Target, a DUF6884 domain-containing protein from Mycobacteriales: MKGGVLVVVACAAAKREYPAPAAELYCSNHFTFMLTAARSEAADTTRVCGKPAGVAIVSALHGLVDLDTVIAPYDLKMGQPGACGPDLLAAQLCVRRPDEIIAMLPAAYLKALSAGVHLVNEAGIADIVLMDAFEAAPGIGYQRGVAASLLRNAGSIGTARLASIEVDSADG

Starting binder, a 116-residue nanobody (VHH): QLQLVESGGGLVQAGGSLRLSCTASGSTSFMGWFRQGPGKEREFVAVIYIRFGLAYYVDSVKGRFTISRDNAKNTLYLQMNSLKSEDTAVYYCAAISSSGDYRFYWGKGTRVTVSS

Residues are numbered sequentially along each chain, not by an antibody scheme. The site on the target is largely helical and nonpolar. One helical stretch presents P86, L88, A91, C94 and V95, together with the acidic D87 and the polar Q92, and another presents L119 and A123. Loops contribute L61, H62, G82, A83, G124 and I125.

All structures here are computed rather than measured, as is every judgement of whether a swap strengthens, weakens or maintains binding. Each variant makes one swap in the parent sequence, meaning the best-ranked binder up to that point.

## Variant 1: F30K

Summary for F30K, in the binder's CDR1 loop: a large predicted setback. In the parent sequence, the phenyl ring rests against target A91. With lysine in its place, the binder cannot be placed reliably on the target, so no new contacts can be assigned. A likely reason is that the small, nonpolar alanine offers nothing to compensate for shielding a charge from water. F30 stays.

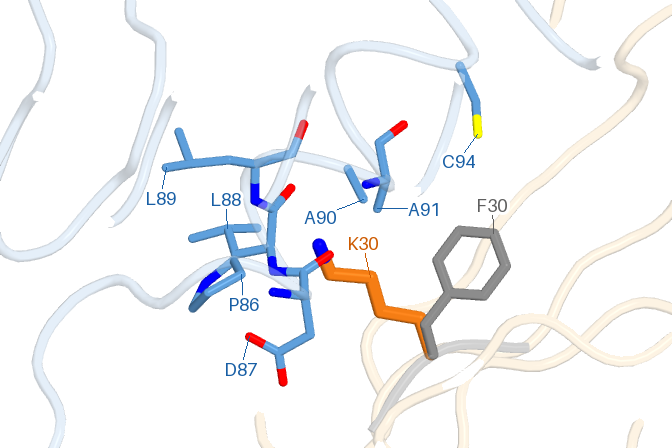
The F30K variant is laid onto the parent's pose, with the old side chain in gray, the new one in orange and target residues, including D87, A90, A91 and C94, in blue. The close-ups each come from a single predicted structure, whose polar contacts are dashed; a bond that most other predictions lack is treated as absent in the text.

## Variant 2: F52R

Judged against the parent sequence, the F52R variant's predicted hold on the target is firmer. Phenylalanine at this CDR2 position only grazes target L61 and G82. Arginine lies against L61 and hydrogen-bonds to the backbone of L61 and G82, which suggests that these loops suit a long side chain with a donor at its tip. The gain comes even though binder F104 loses contact with target V120, and binder W106 with target I125. F52R is carried forward.

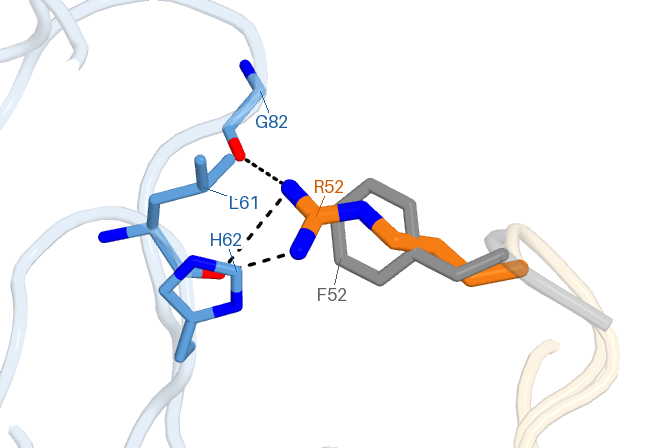
The F52R swap is shown with target L61, H62 and G82.

## Variant 3: F30Y

Under the F30Y variant, interaction with the target is predicted to be strongly disfavoured. In the current parent sequence, F30 contacts target A91 and C94, whereas the tyrosine variant yields no dependable binding arrangement. Tyrosine adds only a hydroxyl, so this spot on the helix probably has little tolerance for extra length or polarity. The swap is dropped.

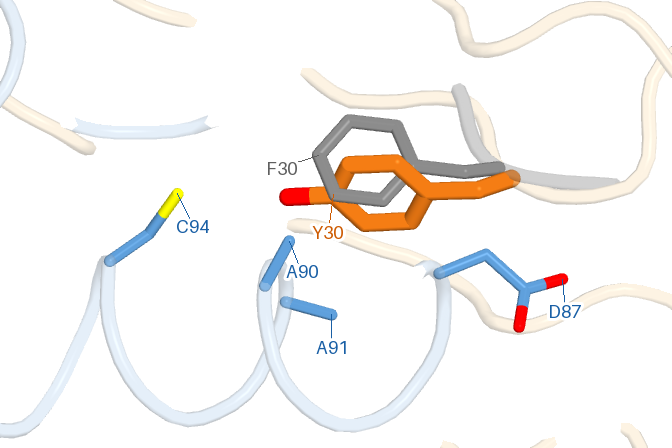
The F30Y swap is shown with target D87, A90, A91 and C94.

## Variant 4: R51N

By the model's reckoning, the R51N variant is about as good a binder as the parent sequence. R51, in CDR2, leans on target G82, while the shorter asparagine makes no consistent contact with the target. Neither that contact nor the positive charge therefore appears to contribute much. With no clear gain from the swap, R51 is retained.

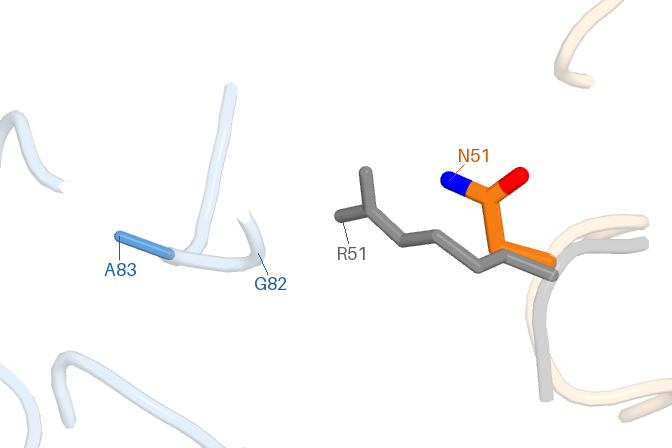
The R51N swap is shown with target G82 and A83.

## Variant 5: R52T

Summary for R52T: a predicted setback. Arginine's contact with target L61 and its hydrogen bonds to the L61 and G82 backbone disappear, and threonine forms nothing lasting in their place. Elsewhere, binder F30 parts from target C94, and binder V47 from target A91. Threonine can donate a hydrogen bond, but it is probably too short to reach these loops. R52 stays.

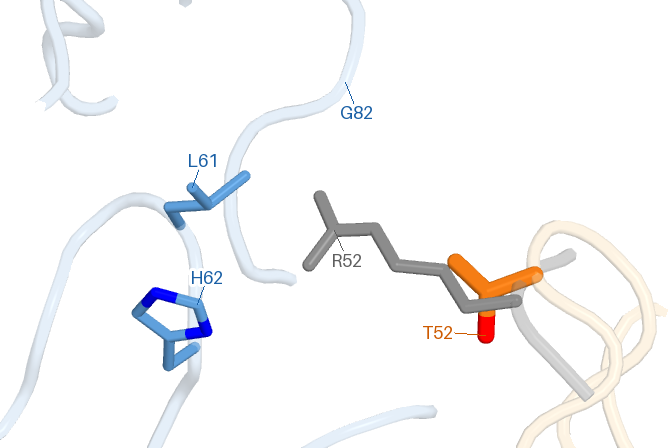
The R52T swap is shown with target L61, H62 and G82.

## Variant 6: Y49K

Against the parent sequence, the Y49K variant's modelled hold on the target is much looser. Y49, in CDR2, lies over target D87 and L88. A lysine might in principle pair with D87, but the variant has no trustworthy placement from which to read contacts. The result suggests that a flexible, charged chain is a poor substitute for the broad face of the ring. Y49 is kept.

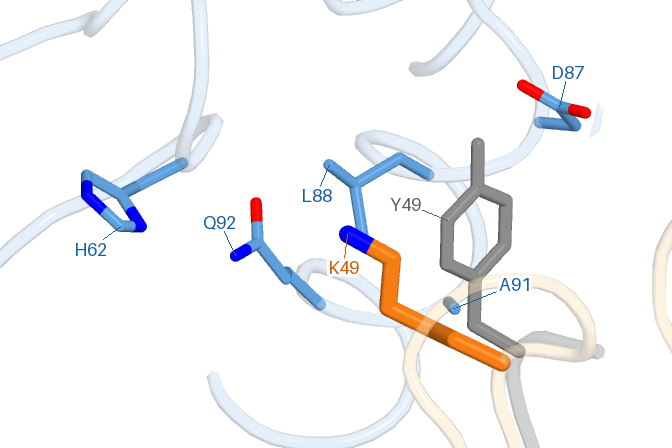
The Y49K variant is laid onto the parent's pose, with target H62, D87, L88, A91 and Q92 drawn.

## Variant 7: G53D

With the G53D swap, interaction with the target is predicted to be favoured. Neither glycine nor aspartate at this CDR2 position keeps up any contact with the target, so the contacts do not explain the result. Aspartate could restrict the loop's flexibility or alter the charge balance beside binder R51 and R52, but both ideas are conjecture. G53D joins F52R in the parent sequence.

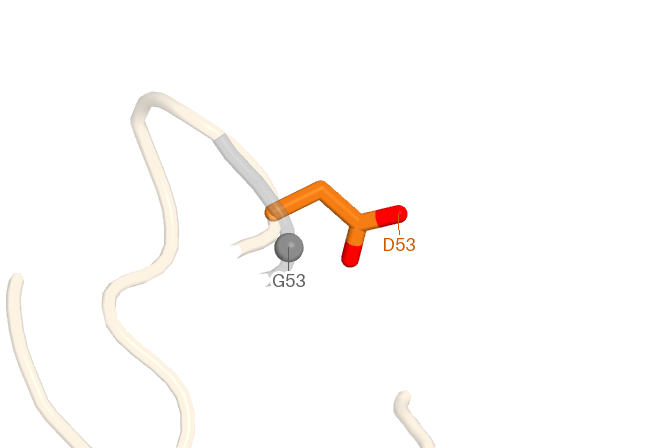
The G53D swap is shown with no target residue near enough to be drawn.

## Variant 8: F30L

As modelled, the F30L variant is a much stronger binder than the parent sequence. Phenylalanine contacts target A91 and C94, whereas leucine keeps only A91. Elsewhere, binder Y56 gains contact with target L88. Taken with the lysine and tyrosine variants, this suggests that position 30 suits a compact, nonpolar side chain, which may let neighbouring residues settle more closely onto the helix. F30L is carried forward with F52R and G53D.

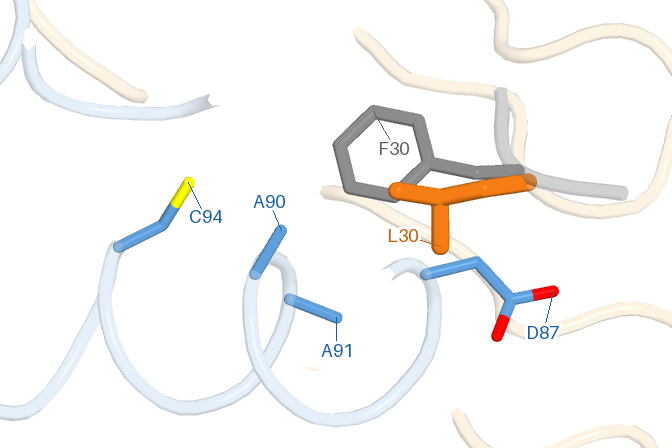
The F30L swap is shown with target D87, A90, A91 and C94.

## Variant 9: R52Y

Summary for R52Y: a neutral change in predicted binding. In this parent sequence, R52 rests on target L61 and hydrogen-bonds to its backbone. Tyrosine also rests on L61, but bonds to the backbone of target G82. Arginine and tyrosine both combine reach with a hydrogen-bond donor, which may be what the position requires, since phenylalanine lacks the donor and threonine the reach. R52 is retained.

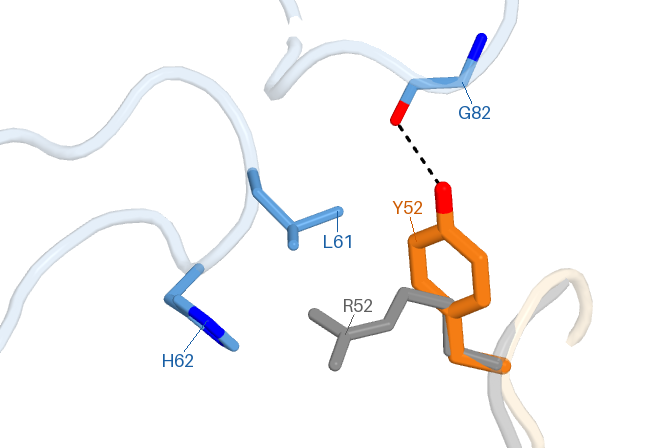
The R52Y swap is shown with target L61, H62 and G82.

## Variant 10: Y56H

Relative to the parent sequence, the Y56H variant's computed hold on the target is looser. Y56, just after CDR2, spreads across target L88, A91, Q92 and V95 and hydrogen-bonds to Q92. Histidine keeps A91 and V95 but loses L88 and Q92, including the hydrogen bond. Its smaller, more polar ring seems unable to span as much of the helix. Y56 stays.

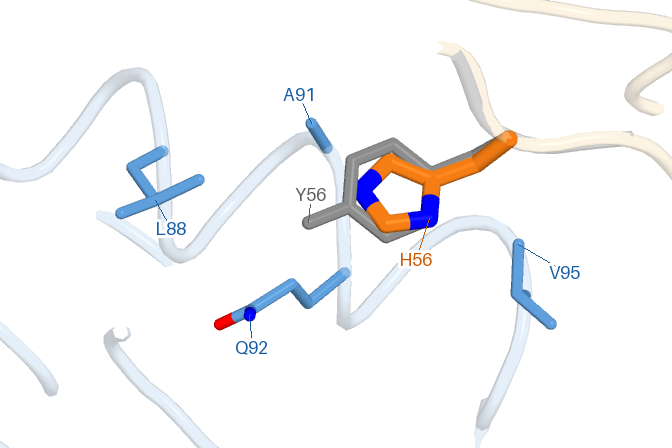
The Y56H swap is shown with target L88, A91, Q92 and V95.

## Variant 11: R103H

Under the R103H variant, interaction with the target is expected to be essentially unaffected. Arginine at this CDR3 position only brushes target L119, and histidine does the same. The position appears to be peripheral, which would explain why a change in shape and charge matters so little. The parent sequence keeps R103.

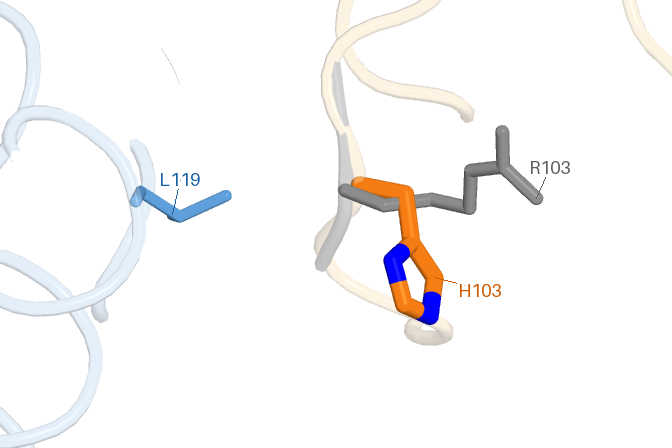
The R103H swap is shown with target L119.

## Variant 12: Y49N

By the model's reckoning, the Y49N variant is a weaker binder than the parent sequence. Where tyrosine sits against target D87 and L88, asparagine only skims them. Binder R52 gains a hydrogen bond to the backbone of target G82, but this apparently does not make up for the lost aromatic surface. The swap is not kept.

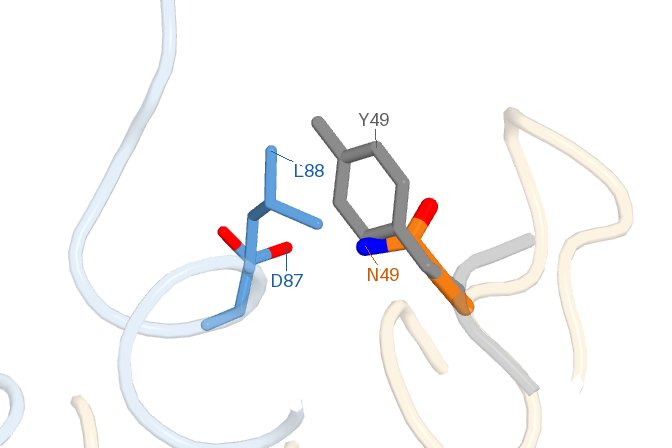
The Y49N swap is shown with target D87 and L88.

## Variant 13: Y49D

Summary for Y49D: a setback in computed binding. Tyrosine's contact with target D87 and L88 shrinks to a glancing touch on L88. Binder R52 also rearranges, giving up target L61 for contact with L88 and a hydrogen bond to the G82 backbone. An acid near D87 may be unwelcome, but basic, neutral and acidic replacements all fall short here, so loss of the ring is the simpler explanation. Y49 remains.

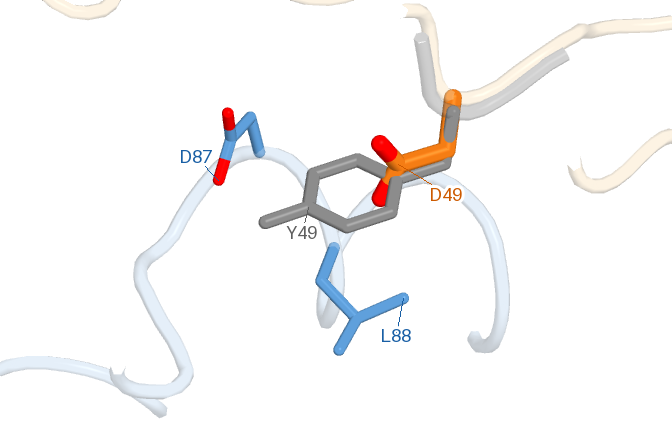
The Y49D swap is shown with target D87 and L88.

## Variant 14: S29G

Judged against the parent sequence, the S29G variant's predicted hold is neither clearly firmer nor looser. S29, in CDR1, hydrogen-bonds to target D87. Glycine has no hydroxyl and makes only marginal contact with that residue. The bond seems to add little, as is common where water can serve as an alternative partner. S29 is retained.

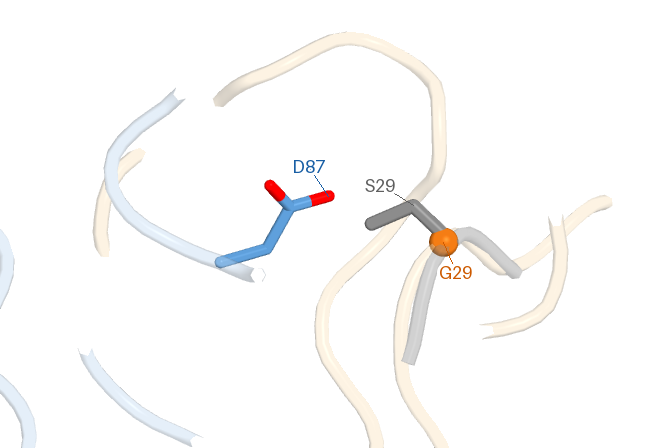
The S29G swap is shown with target D87.

## Variant 15: I96E

With the I96E swap, interaction with the target is predicted to be heavily disfavoured. I96, near the start of CDR3, fits against target D87 and L119. Glutamate instead places a negative charge close to that of D87, and binder L30 loses its contact with target A91. Charge repulsion, together with the loss of nonpolar packing, probably unsettles this part of the interface. I96 stays.

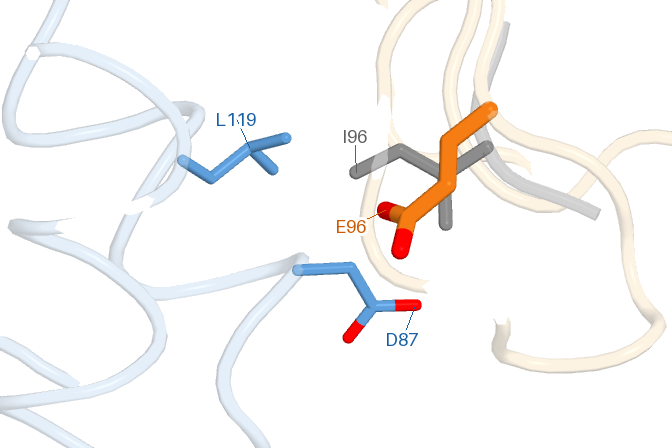
The I96E swap is shown with target D87 and L119.

## Variant 16: F104V

As modelled, the F104V variant binds about as well as the parent sequence. F104, in CDR3, contacts target L119 and A123, while valine contacts L119 and E122. Binder L30, F34 and F44 gain contact with target D87, A123 and I125, respectively. Meanwhile, binder F34 loses target C94 and binder I96 loses target D87. These gains and losses appear to cancel, as though the interface adjusts around the smaller nonpolar side chain. F104 is retained.

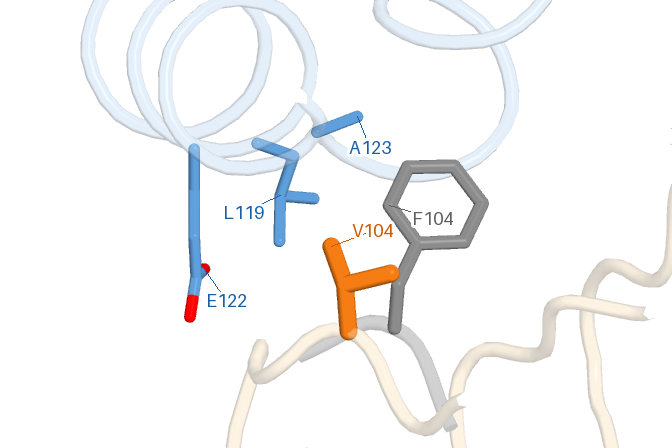
The F104V swap is shown with target L119, E122 and A123.

## The resulting design and the target's preferences

The best design of the series carries F30L/F52R/G53D. It ranks far above the starting binder in predicted binding, and its interface is modelled with confidence.

Final sequence: QLQLVESGGGLVQAGGSLRLSCTASGSTSLMGWFRQGPGKEREFVAVIYIRRDLAYYVDSVKGRFTISRDNAKNTLYLQMNSLKSEDTAVYYCAAISSSGDYRFYWGKGTRVTVSS

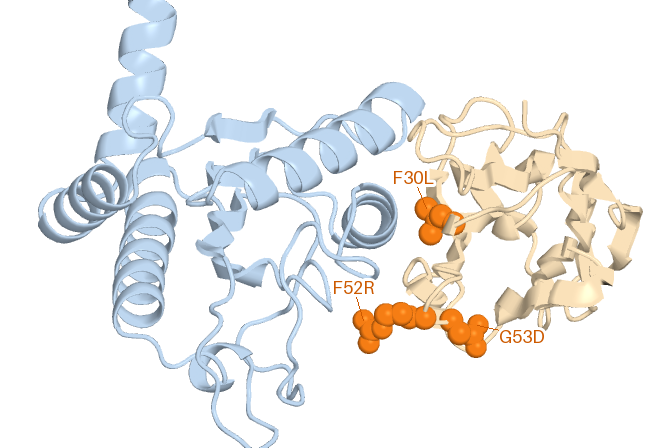
The whole final complex is shown with the target in pale blue, the binder in pale orange and the side chains that differ from the start as orange spheres.

The predictions favour a binder that covers the target helix from D87 to V95 with well-fitted nonpolar and aromatic side chains. Of the residues compared, leucine does best at binder position 30, against target A91. Tyrosine is preferred at position 49, over D87 and L88, and at position 56, where it spans L88 to V95 and hydrogen-bonds to Q92. Isoleucine at position 96 suits the space beside D87 and L119. At the target's L61 and G82 loops, position 52 favours a long side chain that can donate a hydrogen bond to the backbone, either arginine or tyrosine. Aspartate is favoured over glycine at position 53, for reasons the contacts do not reveal.

Binder positions 29, 51, 103 and 104 each tolerate the one swap tried. Binder F34, F44, V47, Y102 and W106 also line the final interface, but their importance is untested. The predictions argue against lysine or tyrosine at position 30, against replacing the ring at 49 with a charged or small polar side chain, against a short or donor-free residue at 52, against histidine at 56, and against a negative charge at 96, next to the target's D87.